Researcher: The target is a putative protein-glutamate methylesterase/protein-glutamine glutaminase from Leptospira interrogans serogroup Icterohaemorrhagiae serovar Lai: MNYEAIVIGVSAGGINAMKTILPTLPTQFGIPIVIVQHIGARSDGEWFRILEKLCNIKIKEAEEKEEIKSGMVYVAPPNYHLLIEKDKTFSFSIGERVNFSRPSIDVLFETASEVYEDKLIGVILTGANSDGAQGLKKIKENGGLAVVQDPLTAEIALMPRSAIEATSVDYVLSLEKIAELFIRLDQNNLEQR

The starting design is a 70-residue minibinder: SEPLTEEEKEEYKKKEKIGILNAIAQAKQLVEVKKNMGDDPELKFIYKMQKDYALEFNEEFLKAIKKVLQ

The predicted pose of the binder on its target:
Amino acid sequence: MNYEAIVIGVSAGGINAMKTILPTLPTQFGIPIVIVQHIGARSDGEWFRILEKLCNIKIKEAEEKEEIKSGMVYVAPPNYHLLIEKDKTFSFSIGERVNFSRPSIDVLFETASEVYEDKLIGVILTGANSDGAQGLKKIKENGGLAVVQDPLTAEIALMPRSAIEATSVDYVLSLEKIAELFIRLDQNNLEQR
Amino acid sequence: SEPLTEEEKEEYKKKEKIGILNAIAQAKQLVEVKKNMGDDPELKFIYKMQKDYALEFNEEFLKAIKKVLQ
């Protein structure tokens, strides 16, 4: 199976979780990654700079109408929902908050799932929020891969547990094992070319 | 104008429960981060980011509760 995108939802504890996963990815890692980290509307959106200097792959804030490219990590900006359009570009929405959040993990996951279908990997990590559970369910219903951080290893287990309660999950793994999974799936893509 | 259906009442109850559980988890996390951050600029930044989000979450949660309580 060739996967075309990874979507990740995180909240409280998310910076540390991403510090475990993203720096392990090699320079040639090909699967694009799109992240919603819960942040407030008045954030400057620069939180990802903490990760940028640790990583071999490029991280940037998503831009409206930007094409989603291999080898990139994109983060959602503050105060907008991040959507993926059918032509695999980003769009922003100022629609109402979902699960009291904007950006919301559910919005990214649901829109990505309609585009990538069974070629999507959905990932829920640590957080003090139930956002993302319904989006991960939608990803699974459309044939995508559902991955959740093992709640026993999460800084805050609420978000992983909510996801596991919402749908059948393909993988429940530590952060290190999730990173290993990403690398293996990317290698499988290269072998299938 | 019309009273809530039983389905709408159950949906609001679920949202209220989820909101309360989320708010408690956020507050507990903030206490731990503040306790351990000292003068580290990165940890202070993470604390502020998480606190600002939690305050906005609570504002939106309270707005939703006010609509149900009318």
């Amino acid at each position: 199976m060739n996967y075309e995108a990874i979507v990740i939802g995180v909240s409280a504890g998310g910076i540390n979780a991403m510090k475990t996963i993203l720096p392990t990815l090699p320079t040639q890692f090909g699967i694009p990654i799109v992240i919603v980290q819960h942040i407030g509307a008045r954030s400057d959106g620069e939180w990802f700079r903490i990760l940028e200097k640790l990583c071999n792959i490029k991280i940037k804030e998503a831009e409206e109408k930007e094409e989603i490219k291999s080898g990139m990590v994109y983060v959602a900006p503050p105060n907008y929902h991040l959507l993926i359009e059918k032509d695999k570009t980003f769009s922003f929405s100022i629609g109402e908050r979902v699960n009291f959040s904007r950006p919301s993990i559910d919005v990214l996951f649901e829109t990505a799932s309609e585009v990538y279908e069974d070629k999507l990997i959905g990932v829920i990590l640590t957080g003090a929020n139930s956002d993302g559970a319904q989006g991960l369910k939608k990803i699974k219903e459309n044939g995508g891969l559902a991955v959740v951080q093992d709640p026993l290893t999460a800084e805050i287990a609420l978000m992983p547990r909510s996801a596991i309660e919402a749908t059948s999950v393909d993988y429940v793994l530590s952060l290190e094992k999730i990173a290993e999974l990403f690398i293996r799936l990317d290698q499988n893509n290269l072998e299938q070319r | 104008s019309e009273p809530l259906t039983e389905e709408e009442k159950e949906e609001y109850k679920k949202k209220e429960k989820i909101g309360i559980l989320n708010a408690i988890a956020q507050a507990k996390q903030l206490v731990e981060v503040k306790k351990n951050m000292g003068d580290d600029p990165e940890l202070k930044f993470i604390y502020k980011m998480q606190k600002d989000y939690a305050l906005e979450f609570n504002e939106e949660f309270l707005k939703a509760i006010k609509k149900v309580l009318q």

Where do they meet?

Modeller: The binder's first helix lies against target loops carrying Ala12, Ala128 to Ser130, and Glu155 to Ile156. Its second helix runs from a hydrophobic patch on the target, formed by Ile15, Trp47 and Ile50, past His38 to Arg97 and Phe100. All structures and binding changes here are computed, not measured.

Researcher: Is Q29Y tolerated without loss of affinity?

Modeller: Yes, and predicted affinity even improves. Binder Gln29 rests against target Ala12 and Ile156 and hydrogen-bonds to Glu155. Tyrosine trades that bond for one to the Gly13 backbone and packs against all four, while binder Gln50 gains contact with target Ala12. The ring probably fills the space between these loops better. Q29Y becomes the running best.

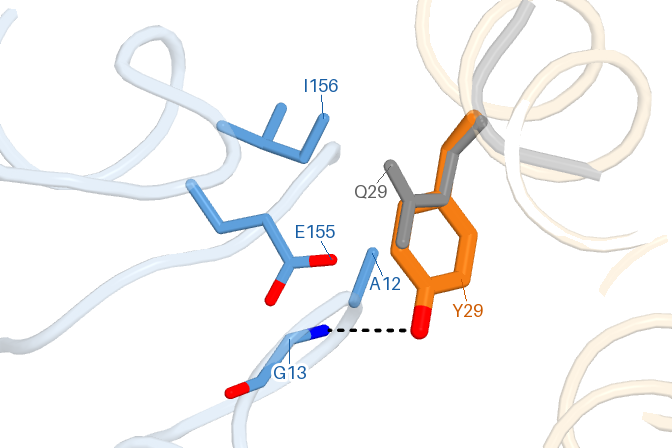
Q29Y beside target Ala12, Gly13, Glu155 and Ile156, with the old side chain gray, the new one orange and target residues blue. The close-ups each come from a single predicted structure, whose polar contacts are dashed; the description keeps to bonds found in a majority of the models.

Researcher: Would you expect Y29N+E42A to destabilise the complex?

Modeller: Yes, it is predicted to be greatly destabilised. The binder gives up the Tyr29 ring and Glu42, which forms a salt bridge with target Lys19 and touches Ile50. No reliable pose emerges, so the new contacts are unknown, and neither substitution can be blamed alone.

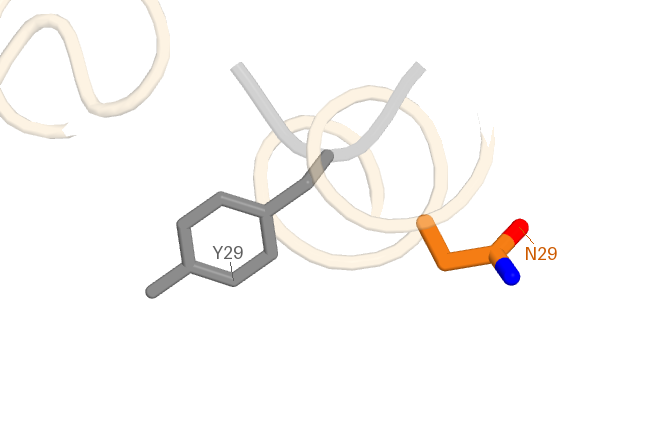
Y29N, with the previous binder superimposed on the new pose.

Researcher: Might A25E+Q50H+E56D bind more poorly?

Modeller: No, predicted binding is similar. Binder Glu25 adds target Leu158 to its Ala128 contact, and His50 meets target Ala12 as glutamine does. Binder Asp56 loses packing against target Gly40 and Ala41 but adds a salt bridge to Arg42. These changes may offset each other or simply matter little, and none is kept from this round.

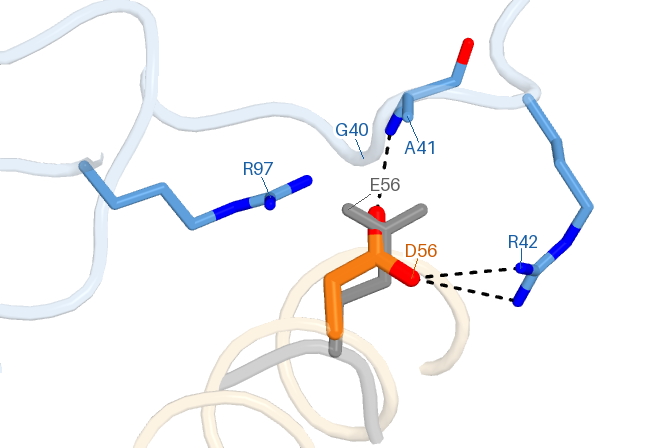
E56D near target Gly40, Ala41, Arg42 and Arg97.

Researcher: How does E56D alone stack up against the running best?

Modeller: Roughly level in predicted binding, so Glu56 stays. The shorter aspartate keeps the hydrogen bond to the target's Ala41 backbone but loses the packing and the Arg97 salt bridge, suggesting that those two add little.

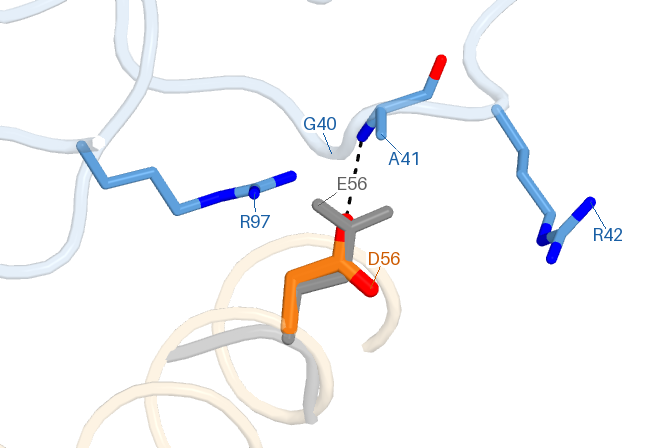
E56D beside target Gly40, Ala41, Arg42 and Arg97.

Researcher: Is N22D+F61L bad news for binding?

Modeller: No, the prediction is good news, and both join the running best. Binder Asp22 retains the hydrogen bonds to target Ser130, and its packing shifts from Asn129 and Leu158 to Asn129 and Ser130. Leu61 meets target Phe100 as phenylalanine does, while binder Tyr29 slips off target Glu155. A carboxylate may accept those hydrogen bonds better, or leucine may fit better; this round cannot separate them.

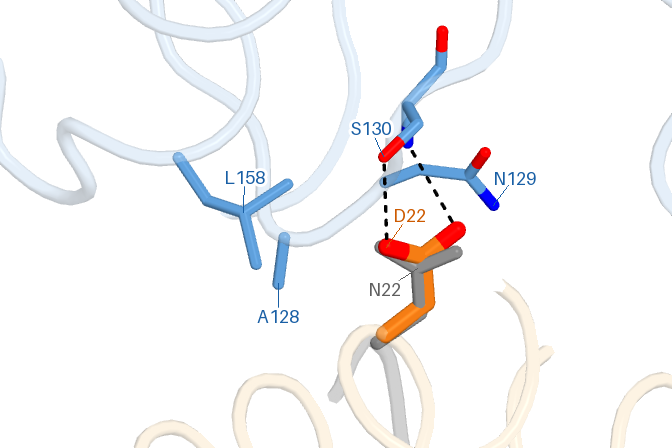
N22D beside target Ala128, Asn129, Ser130 and Leu158.

Researcher: Is Q50H a gain or a loss?

Modeller: Seemingly neither in the prediction, and it is not kept. Binder Gln50 only grazes target Ser11, Ala12, Gln37 and His38 here. Histidine settles against Ala12, apparently too small a change to matter.

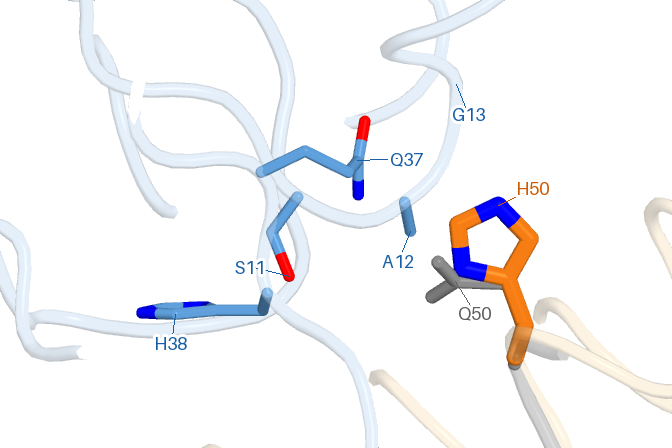
Q50H among target Ser11, Ala12, Gly13, Gln37 and His38.

Researcher: Is L21K+D22N+E60S tolerated?

Modeller: Yes, with predicted affinity unchanged, so the running best stands. Binder Lys21 makes firmer contact with target Leu158, while Asn22 keeps a hydrogen bond to target Ser130 but loses the one to its backbone. Ser60 still touches target Phe100 but gives up packing and a salt bridge with Arg97, which binder Glu56 now leans against. That salt bridge looks dispensable.

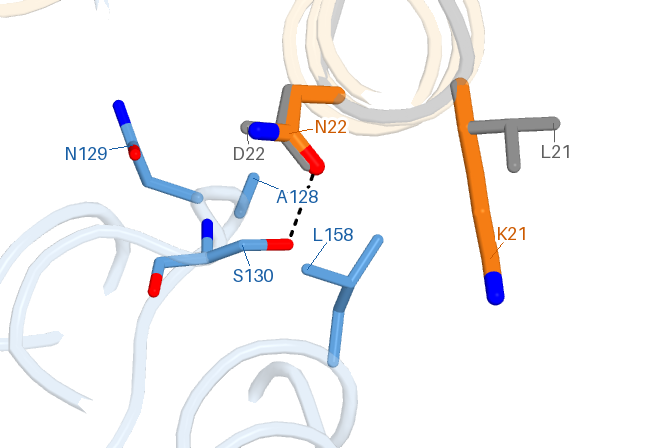
L21K+D22N near target Ala128, Asn129, Ser130 and Leu158.

Researcher: Would D22N+N36K+E60S destabilise the complex?

Modeller: No, modelled stability stays about the same, and nothing is carried forward. Binder Asn22 preserves the hydrogen bonding to target Ser130, and Ser60 again lets go of target Arg97. Binder Lys36 merely brushes target Glu155, with which Tyr29 regains contact. Position 22 seems able to work without a charge.

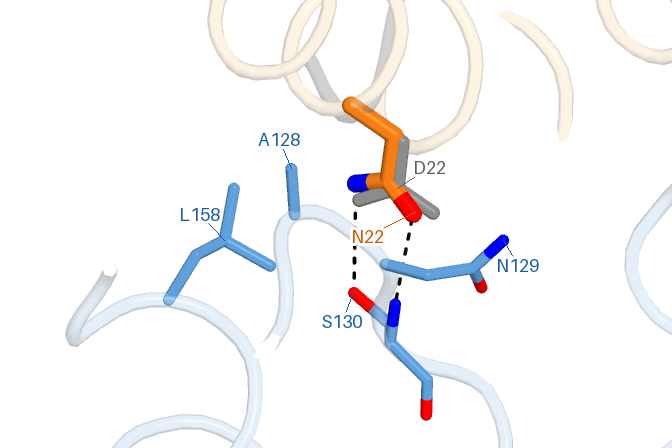
D22N beside target Ala128, Asn129, Ser130 and Leu158.

Researcher: Might D22N+E56D+E60S bind more poorly?

Modeller: No, similar binding is expected, leaving the running best in place. Binder Asn22 still bonds to target Ser130, Asp56 to the target's Ala41 backbone, and Ser60 touches target Phe100. Shortening both glutamates costs packing and the bridge to target Arg97, and binder Met49 leaves target Gln37, all with little apparent net effect.

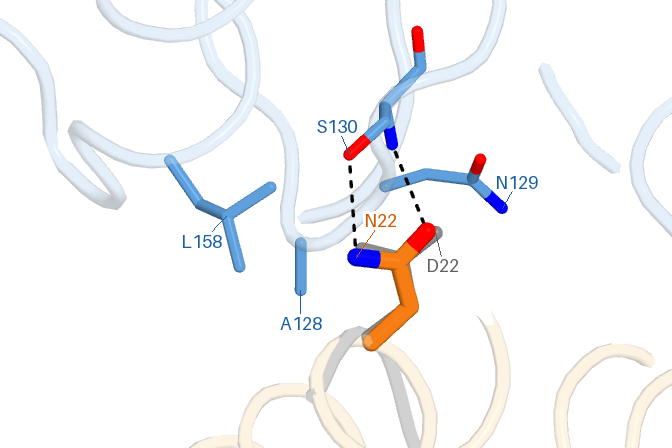
D22N with target Ala128, Asn129, Ser130 and Leu158.

Researcher: How does M49Q+Q50H+E56D compare with the running best?

Modeller: Roughly level as modelled, so it is set aside. Binder Gln49 keeps methionine's contacts with target Ile39 and Trp47 but loses Ile15 and Gln37; its similar length may let it cover part of the patch despite its polarity. His50 meets target Ala12, Asp56 holds the target's Ala41 backbone, and binder Glu60 loses its bridge to target Arg97.

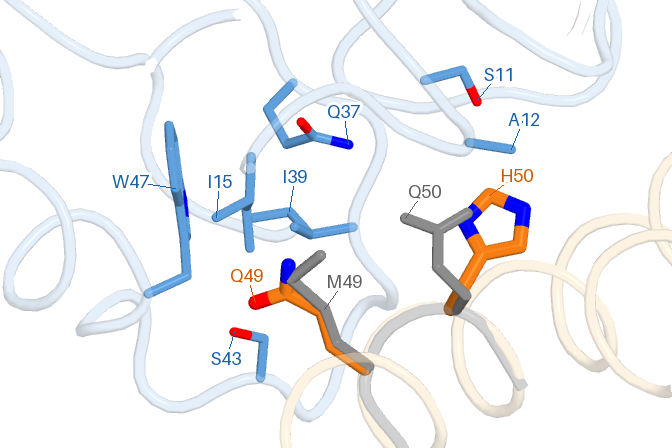
M49Q+Q50H near target Ala12, Ile15, Gln37, Ile39 and Trp47.

Researcher: Is D22L+I46V+E60S bad news for binding?

Modeller: Yes, mildly so in the prediction. Binder Leu22 touches target Asn129, but its side chain cannot hydrogen-bond to Ser130, and binder Ala25 and Gln26 stop packing against target Ala128. Val46 still meets target Ile15. New contacts from Tyr29 to target Glu155 and from Glu56 to the target's Arg42 backbone do not make up the difference. Since E60S appears in level variants, I suspect leucine, though valine may contribute.

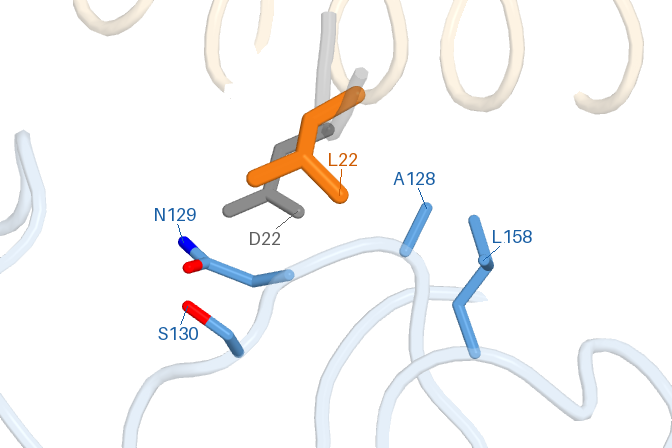
D22L beside target Ala128, Asn129, Ser130 and Leu158.

Researcher: Is Q26V+E42I a gain or a loss?

Modeller: A large predicted loss, with no trustworthy pose. These hydrophobic side chains cannot reproduce binder Gln26's hydrogen bond to the target's Ala128 backbone or Glu42's salt bridge to target Lys19. Glu42 is also removed in Y29N+E42A, which suggests it matters, but each time another interface residue changes too.

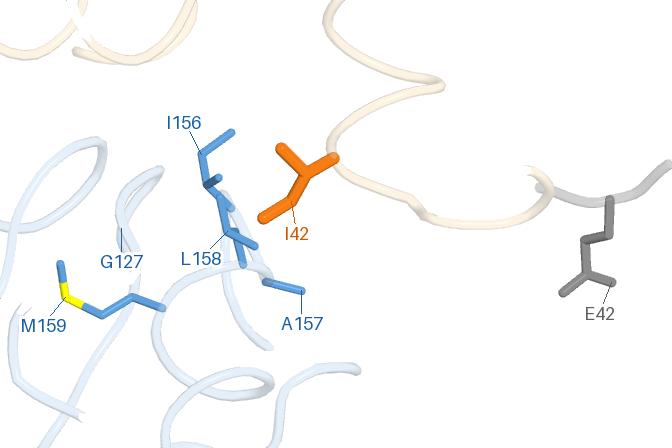
E42I near target Gly127, Ile156, Ala157, Leu158 and Met159, with the previous binder superimposed on the new pose.

Researcher: Is N36K+E56D+E60S tolerated without loss of affinity?

Modeller: Yes, predicted affinity even improves slightly, making this the running best. Binder position 36 has no consistent target contact before or after. Asp56 keeps the bond to target Ala41, and Ser60 keeps target Phe100 while losing Arg97. Binder Tyr29 regains target Glu155, and Met49 loses target Gln37. The contacts do not clearly explain the gain.

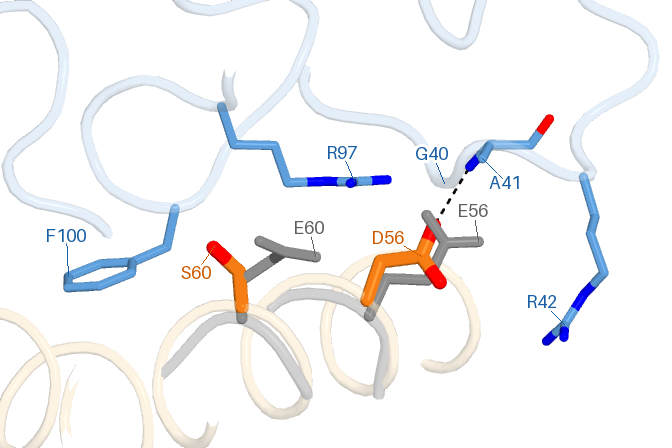
E56D+E60S near target Gly40, Ala41, Arg42, Arg97 and Phe100.

Researcher: Would you expect D22Y+F57Q to destabilise the complex?

Modeller: Yes, it is predicted to be less stable. Binder Tyr22 keeps the bonds to target Ser130 and also reaches Phe100 and Leu158, and Gln57 still touches target Phe100. However, binder Ala25 and Gln26 respectively lose packing and a hydrogen bond with target Ala128, and Tyr53 loses packing with target Ser101. The bulky tyrosine may displace its neighbours, and losing the binder's Phe57 ring could also cost something.

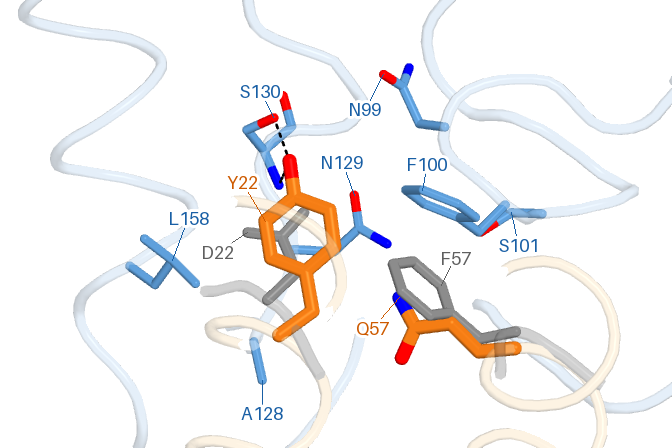
D22Y+F57Q among target Phe100, Ser101, Ala128, Asn129, Ser130 and Leu158.

Researcher: Might I18Y bind more poorly?

Modeller: Yes, slightly poorer binding is expected. Either side chain only skims target Ser130, and binder Asp56 actually gains a salt bridge to target Arg42, so the contacts leave this decline unexplained.

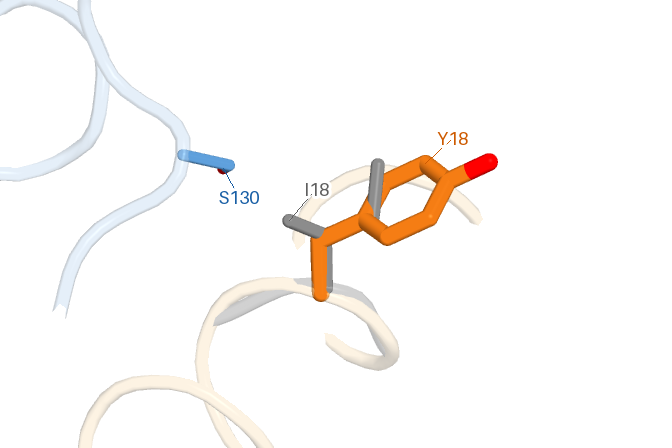
I18Y near target Ser130.

Researcher: How does K15E+D22Y+L69N stack up against the running best?

Modeller: Behind it in predicted binding. Binder position 15 loses a faint contact with target Phe100, and 69 has no lasting contact either way. Tyr22 spreads onto target Ala128 and Leu158 and hydrogen-bonds to Ser162 instead of Ser130, while binder Ala25 and Gln26 lose their packing with target Ala128. Both Tyr22 variants disturb this spot, suggesting crowding, though neither isolates the substitution.

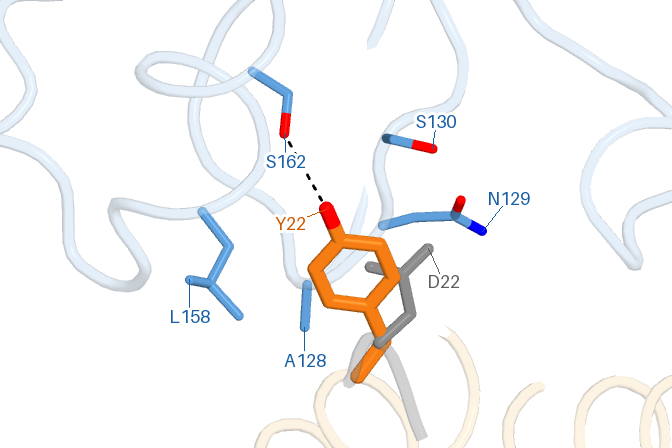
D22Y beside target Ala128, Asn129, Ser130, Leu158 and Ser162.

Researcher: Is E16I+D22N bad news for binding?

Modeller: No, it is predicted to be slightly good news, and both are carried forward. Binder position 16 only grazes target Phe100 before and after. Asn22 keeps contact with target Asn129 and a hydrogen bond to Ser130, but loses the packing and backbone bond with that serine. Isoleucine may suit the aromatic neighbourhood better than glutamate, though no new contact accounts for the gain.

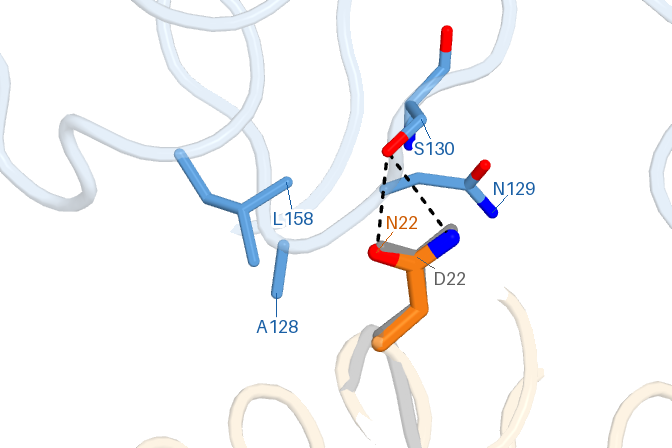
D22N near target Ala128, Asn129, Ser130 and Leu158.

Researcher: Is A25E+S60D a gain or a loss?

Modeller: Seemingly a wash in the prediction, so neither is kept. Binder Glu25 extends from target Ala128 to Ile156 and Leu158, and Asp60 adds contact with target Arg97 without a salt bridge. Binder Lys63 now lies near that arginine, and repulsion might cancel the extra packing.

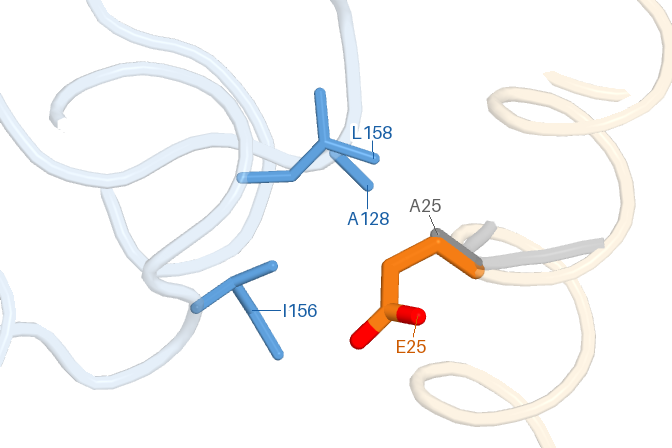
A25E beside target Ala128, Ile156 and Leu158.

Researcher: Which design ranks highest overall?

Modeller: The one carrying E16I+Q29Y+N36K+E56D+E60S+F61L, with position 22 back at asparagine. Its interface is confidently modelled, and it is predicted to bind far better than the start: SEPLTEEEKEEYKKKIKIGILNAIAQAKYLVEVKKKMGDDPELKFIYKMQKDYALDFNESLLKAIKKVLQ

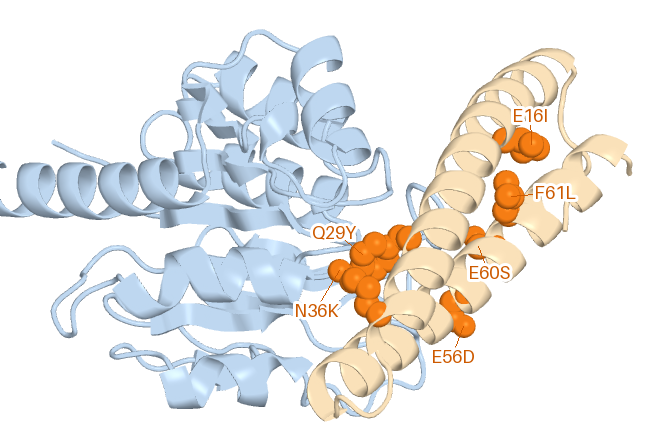
The final complex, with the target pale blue, the binder pale orange and side chains that differ from the start as orange spheres.

Researcher: What does this target want from a binder?

Modeller: On the first helix, the predictions favor tyrosine at 29, reaching the target's Gly13 backbone; it is the only gain traced to a single substitution. They also favor a compact polar asparagine or aspartate at 22 for target Ser130, with binder Ala25 and Gln26 seated against target Ala128.

On the second helix, the best designs pair Glu42 with target Lys19 and cover the hydrophobic patch with binder Phe45, Ile46 and Met49. Binder Tyr53 hydrogen-bonds to target His38, Ser101 and Asn129, though it and Phe45 are never varied. Binder Phe57 and Leu61 sit against target Phe100. Short side chains suffice at 56 and 60, and salt bridges to target Arg97 appear optional.

The predictions argue against leucine or tyrosine at 22, mildly against tyrosine at 18, and most strongly against replacing Glu42 together with Gln26 or Tyr29. Apart from I18Y, those cautions rest on combined substitutions.